Target, a bacterial L-rhamnose mutarotase: MNRRFGQIIRLKPEGADAYIRYHSAVWKDVLDTIKQCHITNYSIYHKDNILFAYFEYAGNDFEGDMDKMAADPETQKWWAVVKPLMEPIETRNANEFWADMEEIFHLD

Starting nanobody, numbered sequentially along the chain: QVQLVESGGGLVQAGGTLKLSCAASGSISSFNILAWYRQAPGKQRELVASIVGDDITYYADSVKGRFTISKDNAENTLYLRMNSLKPEDTAVYYCKAHIFEDGKNYDYWGQGTQVTVSS

In silico complex, binder last:
């Protein structure tokens, strides 16, 4: 039913504590936009300055919802604060910040 | 390109105080992360302290409570005040600046300044 996404990125060591602190109190308008874009079960995990994100998409126009998220001014302000703390991996696909991961196993 | 120049290192006795400076050739307010690293002989370079934006600071456990990172945007200078110095703090101290711009990461390093803490 829902589409599943796994994504990976690195944290800069000098920004890792700040990144974690920011995510203990994500701005309300950012959370509202995520929900309005039909993102559910969104978790970010951290170990050894590696971030793994899992989320599900419950909408019917993923590209359109992601464009709506990117156009949101509060989301843009949030990204300006948190993206500098992260290091995209070199093997990511073109135009990715977080790298999409292949799902190799699933059990309902 | 941005140049970073550290100063304020030297020889100091244990228990002493030292203040390091890192002068930037560009506007320091435009950097997303500023940090001090150190490298002791035979050891890997380690993060000592960082400041994200204007006010979010981090300190390594080994220096917490003794060291204070700060910056002065008007003087384009990053500081590290080191109190209660120990022989274990002996190292070359490096200033690092990071900017994230247009989806890309840019890192700049200073040349380092030697801090020697004697008993």
């Amino acid at each position: 039913m829902n589409r599943r996404f796994g994504q990976i990125i690195r944290l800069k060591p000098e920004g890792a504590d700040a990144y974690i602190r920011y995510h203990s109190a994500v701005w309300k308008d950012v959370l509202d936009t995520i929900k309005q874009c039909h993102i559910t079960n969104y978790s970010i995990y951290h170990k050894d300055n590696i971030l793994f994100a899992y989320f599900e998409y419950a909408g019917n126009d993923f590209e359109g919802d992601m464009d709506k998220m990117a156009a949101d001014p509060e989301t843009q302000k949030w990204w300006a604060v948190v993206k500098p703390l992260m290091e995209p991996i070199e093997t990511r696909n073109a135009n990715e910040f977080w790298a999409d991961m292949e799902e190799i196993f699933h059990l309902d | 390109q941005v140049q970073l120049v550290e100063s304020g290192g030297g020889l100091v006795q244990a228990g002493g105080t030292l203040k390091l400076s890192c002068a930037a050739s560009g506007s320091i307010s435009s950097f997303n992360i500023l940090a001090w690293y150190r490298q002791a002989p035979g050891k890997q370079r380690e993060l000592v302290a960082s400041i994200v934006g204007d006010d979010i600071t981090y300190y390594a456990d080994s220096v917490k409570g003794r060291f204070t990172i700060s910056k002065d945007n008007a003087e384009n200078t990053l500081y590290l005040r080191m109190n209660s110095l120990k022989p274990e703090d002996t190292a070359v101290y490096y200033c690092k600046a990071h900017i994230f711009e247009d989806g890309k990461n840019y890192d700049y390093w200073g040349q380092g300044t030697q801090v020697t803490v004697s008993s």

All structures and binding effects here are computed, and none has been measured.

## Round 1: position 105

The prediction for N105L is that binding goes down. In CDR3, Asn105 rests against target Lys12, whereas leucine meets target Pro88 instead. A nonpolar side chain may be a poorer neighbor for the charged lysine. The starting design remains the parent, the best design so far.

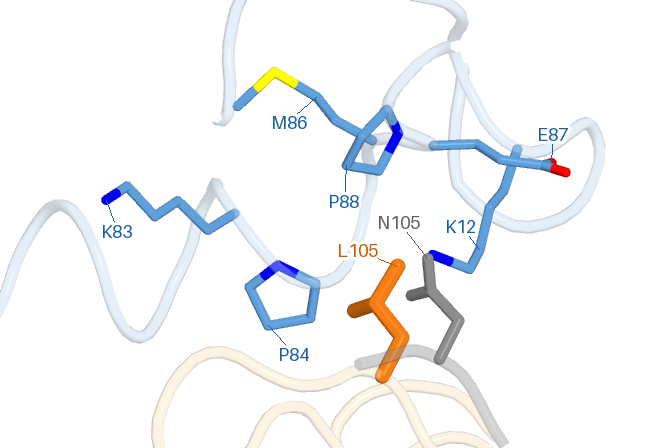
N105L near target Lys12 and Pro88, with the old side chain gray, the new one orange and target residues blue. Only one of the repeated predictions is pictured each time, with dashes for its possible hydrogen bonds; the discussion ignores those that don't recur across predictions.

## Round 2: positions 56, 100 and 107

Predicted binding under I56V+F100A+D107L is severely impaired. In the parent, Ile56 in CDR2 lies against target Ala18 and Tyr22, and Phe100 in CDR3 covers target Lys83, Pro84 and Phe97. Shrinking both may cost more than is gained by removing binder Asp107's negative charge from beside target Glu14. The variant has no reliable pose to confirm this.

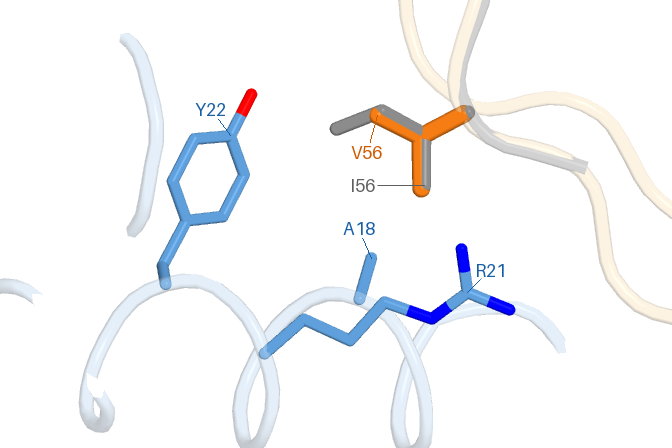
I56V, overlaid on the parent's pose, with target Ala18, Arg21 and Tyr22.

## Round 3: positions 35, 98 and 100

Relative to the parent, A35N+H98W+F100L is predicted to make a much poorer binder. Ala35 in CDR1 only grazes target Glu14, while His98 in CDR3 touches target Lys12 and hydrogen-bonds to the backbone of target Pro84. Tryptophan may be too bulky there, but the variant's placement is uncertain and the binder also loses its Phe100 ring.

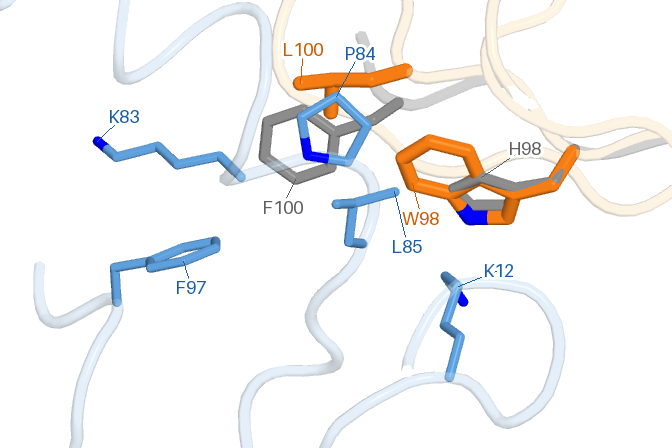
H98W+F100L, overlaid on the parent's pose, with target Lys12, Pro84 and Phe97.

## Round 4: position 58

Here Y58I sharply lowers predicted binding. Tyr58 in CDR2 leans on Asp17 in a target helix, and this mutation alone leaves the complex without a dependable pose. A branched, wholly nonpolar side chain plausibly sits badly beside the carboxylate.

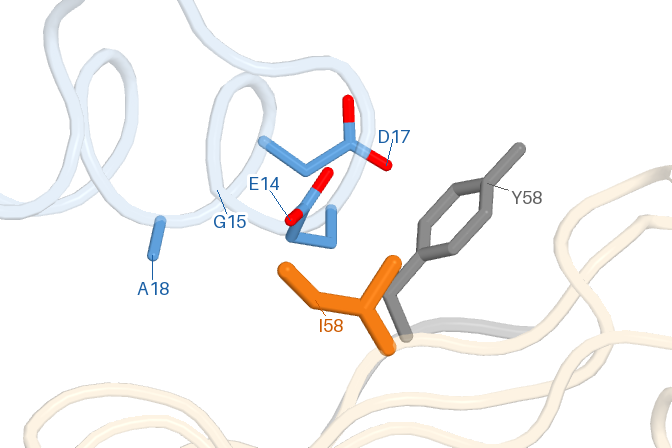
Y58I with target Glu14, Asp17 and Ala18.

## Round 5: positions 50 and 100

For S50T+F100I, computed binding is far down. Ser50 in CDR2 fits against target Glu14 and hydrogen-bonds to its backbone. Threonine keeps a hydroxyl but adds a methyl that could crowd this spot. With binder Phe100 also replaced and no clear pose, the cause stays open.

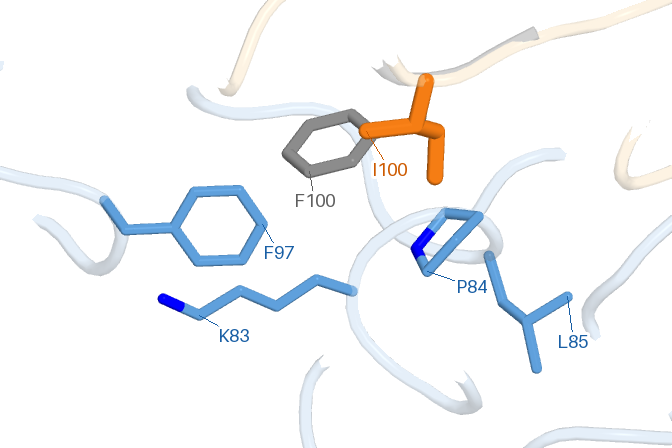
F100I, overlaid on the parent's pose, with target Lys83, Pro84 and Phe97.

## Round 6: positions 52, 58 and 107

Modelled binding under V52S+Y58R+D107W is heavily impaired. Val52 in CDR2 makes nonpolar contact with target Ala18 and Leu85, which serine would probably weaken. Arginine could in principle pair with target Asp17, and tryptophan removes a like charge near target Glu14, but no trustworthy pose emerges to show either benefit.

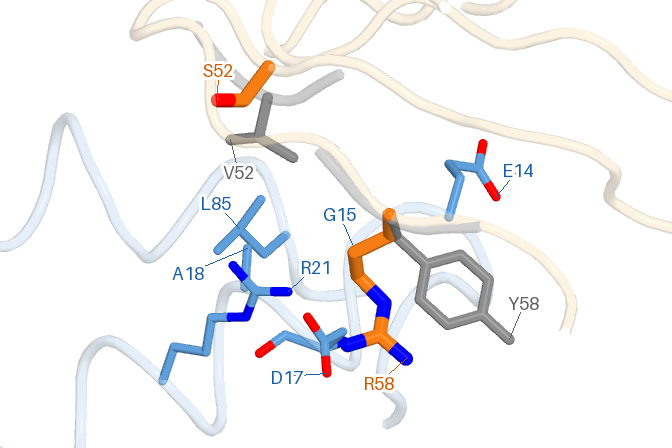
V52S+Y58R, overlaid on the parent's pose, with target Asp17, Ala18 and Leu85.

## Round 7: positions 58 and 105

Compared with the parent, Y58S+N105S gives a better predicted binder. Ser58 keeps tyrosine's contact with target Asp17 and adds a hydrogen bond to it, while Ser105 only brushes target Lys12, where asparagine made fuller contact. The new bond is a plausible source of the gain, though neither serine is tested alone. This variant becomes the parent.

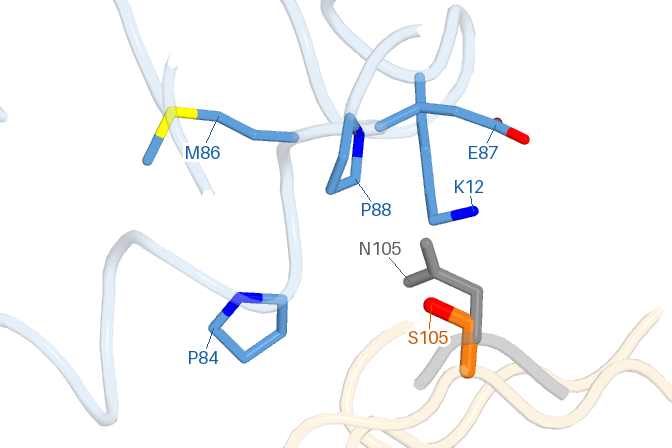
N105S with target Lys12, Pro84 and Pro88.

## Round 8: positions 58, 96 and 100

Here S58T+K96L+F100M cuts predicted binding steeply. Lys96 in CDR3 forms a salt bridge with target Glu14, which leucine cannot do. That loss is a reasonable suspect, but threonine may also disturb the bond to target Asp17, and methionine replaces the binder's Phe100 ring. The pose is too uncertain to separate these effects.

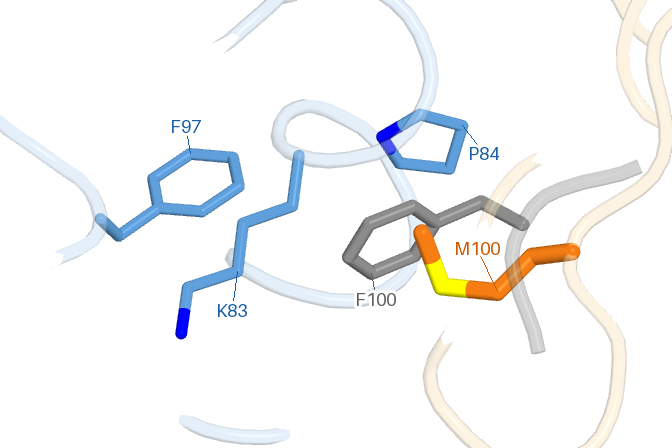
F100M, overlaid on the parent's pose, with target Lys83, Pro84 and Phe97.

## Round 9: position 100

The call for F100L is that predicted binding is about flat. Phenylalanine touches target Lys83, Pro84 and Phe97, while leucine makes no lasting target contact. The ring therefore seems to contribute little in this parent, hinting that the earlier losses involving this position owe more to the accompanying mutations. The parent keeps Phe100.

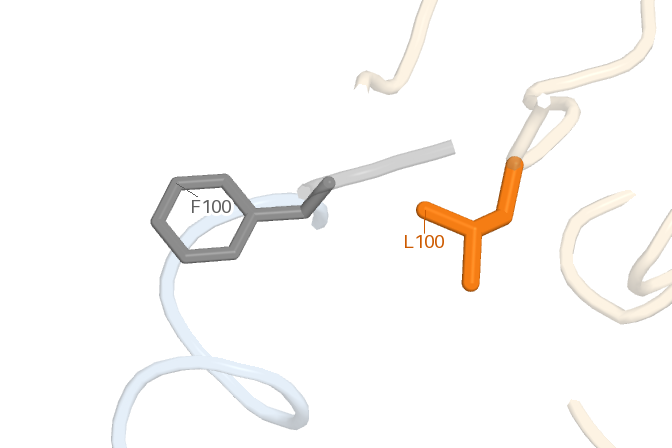
F100L, with the parent overlaid on the new pose and no target residue close enough to draw.

## Round 10: positions 98 and 105

Binding under H98T+S105Y is expected to be impaired. Thr98 loses histidine's hydrogen bond to the target Pro84 backbone and only skims the surface. Tyr105 reaches target Lys12, Glu87 and Pro88, and binder Ala35 and Tyr37 gain contact with target Glu14. However, binder Lys96 now lies near target Lys12, and repulsion between them may help offset the added contacts. Neither mutation is kept.

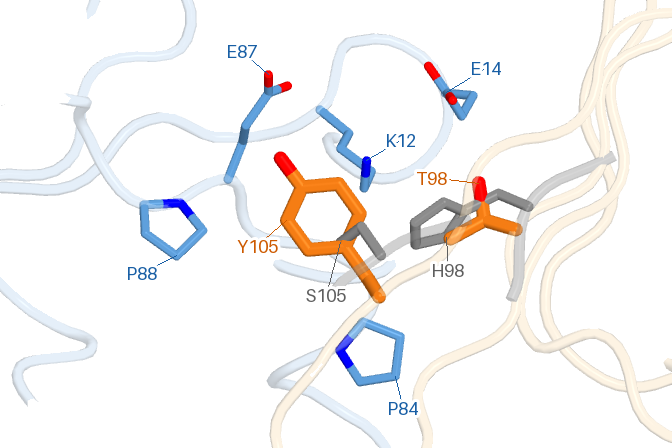
H98T+S105Y with target Lys12, Pro84, Glu87 and Pro88.

## Round 11: position 53

Against the parent, G53L yields a better binder in the prediction. Gly53 in CDR2 has no consistent target contact, whereas leucine reaches Val81 on a target helix. Nearby, binder Asp55 gains contact and a hydrogen bond with target Tyr22, and the binder's Thr57 backbone bonds to target Arg21, although framework Leu47 loses touch with target Pro13. The nonpolar pairing probably helps seat the whole loop. G53L is carried forward.

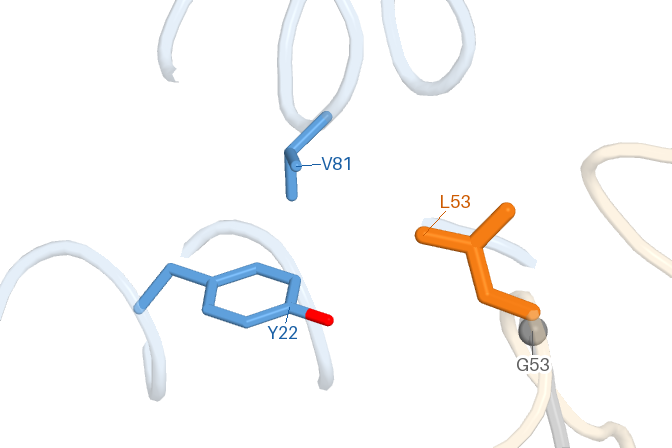
G53L with target Tyr22 and Val81.

## Round 12: positions 98, 99 and 102

Here H98V+I99L+D102G raises predicted binding. Val98 gives up the hydrogen bond to target Pro84 but lies against target Lys12 and Glu14, and binder Ser105 gains a hydrogen bond to that lysine. Positions 99 and 102 make no sustained target contact before or after, so any effect of theirs is presumably through the shape or charge of CDR3. All three join the parent, with the credit undivided.

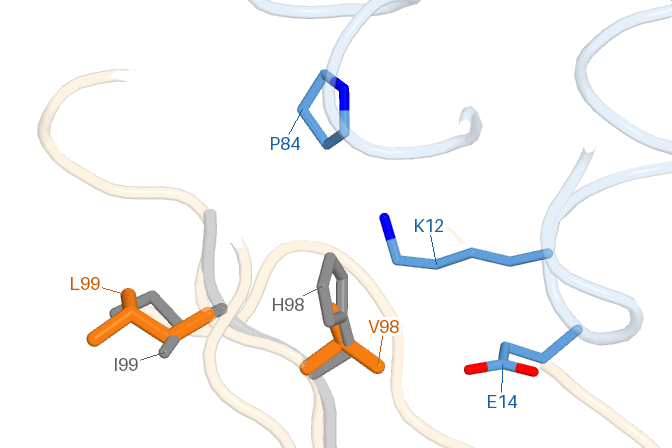
H98V+I99L with target Lys12, Glu14 and Pro84.

## Round 13: positions 33 and 58

With I33L+S58L, predicted binding is well down. In CDR1, Ile33 touches target Glu14 and Leu85, while leucine keeps Glu14 but trades Leu85 for Lys12 and Pro84. Leu58 still meets target Asp17 but cannot hydrogen-bond to it. Binder Val52, Asp55 and Thr57 also lose interactions with target Leu85, Tyr22 and Arg21 respectively, suggesting that CDR2 has loosened.

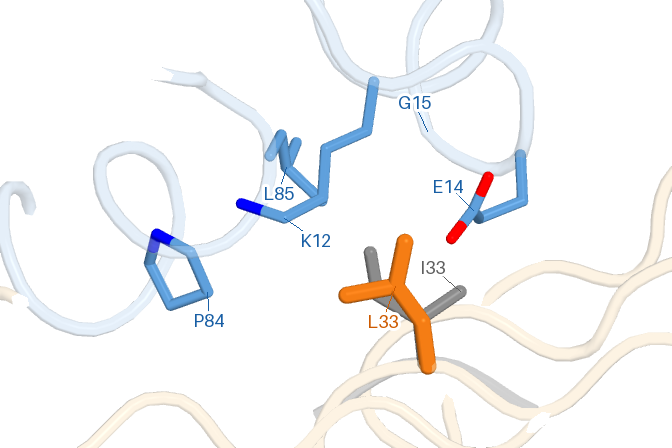
I33L with target Lys12, Glu14, Pro84 and Leu85.

## Round 14: positions 56 and 96

Computed binding under I56N+K96Y is greatly impaired. Asparagine puts a polar group where binder Ile56 nestles against target Ala18, Arg21 and Tyr22, and tyrosine cannot form the salt bridge to target Glu14. Either could matter, and the variant cannot be placed with confidence.

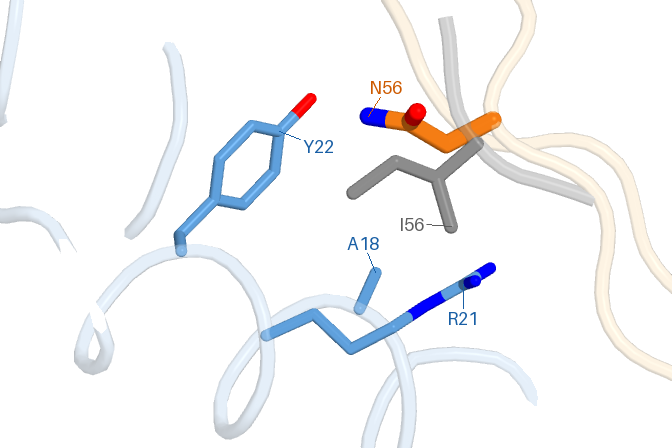
I56N, overlaid on the parent's pose, with target Ala18, Arg21 and Tyr22.

## Round 15: positions 56, 96 and 105

Relative to the parent, I56L+K96P+S105T is modelled as a far poorer binder. The pose changes: Leu56 meets target Glu14 and Pro84 instead of the helix bearing Tyr22, and Thr105 glances off target Lys77 instead of bonding to Lys12. Pro96 has no stable target contact. Losing the salt bridge may contribute to the shift, as may proline's constraint on the backbone.

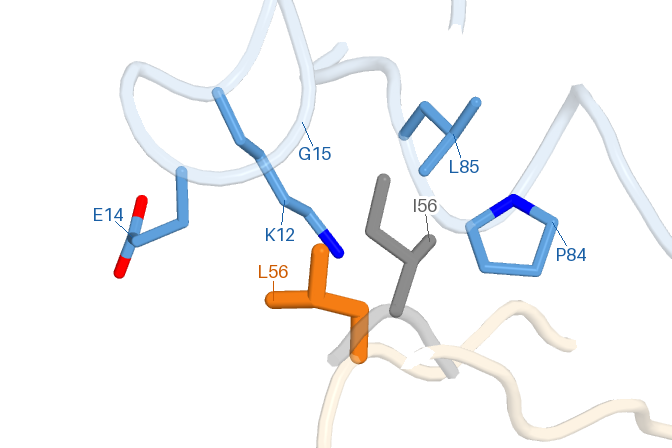
I56L, with the parent overlaid on the new pose, near target Glu14, Pro84 and Leu85.

## Round 16: positions 32, 52 and 100

Here N32D+V52W+F100E greatly lowers expected binding. Asn32 in CDR1 and Phe100 in CDR3 both touch target Pro84, so the mutations bring negative charge to a nonpolar residue. Tryptophan may also overfill binder Val52's space by target Ala18 and Leu85. No convincing pose is found, so these remain guesses, and the parent stands.

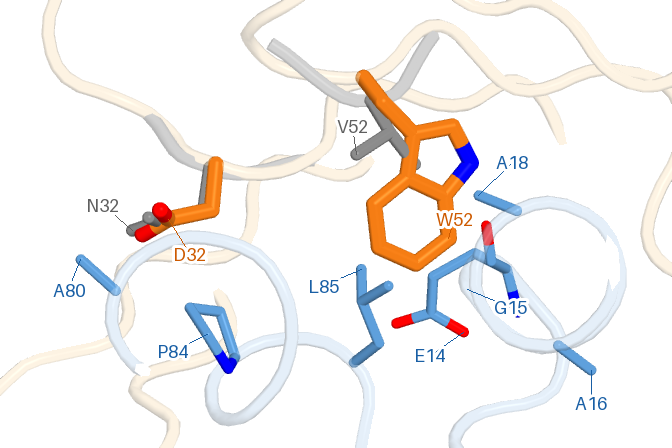
N32D+V52W, overlaid on the parent's pose, with target Ala18, Pro84 and Leu85.

## What the target favors

The best design is the round 12 variant, carrying G53L+Y58S+H98V+I99L+D102G+N105S. It has a confidently modelled interface and is predicted to bind far better than the starting nanobody.

Final sequence: QVQLVESGGGLVQAGGTLKLSCAASGSISSFNILAWYRQAPGKQRELVASIVLDDITSYADSVKGRFTISKDNAENTLYLRMNSLKPEDTAVYYCKAVLFEGGKSYDYWGQGTQVTVSS

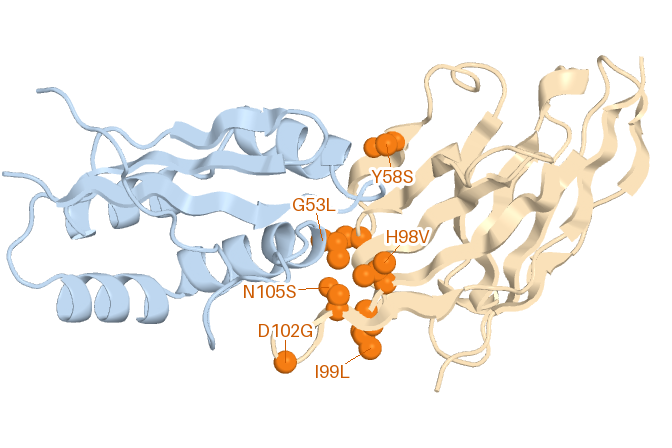
The final complex, with the target pale blue, the binder pale orange and side chains that differ from the start as orange spheres.

The predictions favor a binder that surrounds target Glu14, with a positive charge from Lys96 and hydrogen bonds from Tyr37 and Ser50. On the target helices, they favor aliphatic side chains: Ile33 and Val52 against Leu85, Ile56 against Ala18 and Tyr22, and Leu53 against Val81, the only gain traced to a single mutation. Binder Asp55 and the Thr57 backbone add hydrogen bonds to target Tyr22 and Arg21.

Small hydroxyl side chains appear to suit binder positions 58 and 105, where serines bond to target Asp17 and Lys12. Compact valine works at binder position 98 in its combination, and the Phe100 ring seems dispensable despite its contacts.

The predictions argue against isoleucine at binder position 58 and leucine at 105. They also discourage replacing binder Lys96, Val52 or Ile56, though those were only changed alongside other residues. Binder Asp107 still sits near the like charge of target Glu14, and whether removing it alone would help is untested.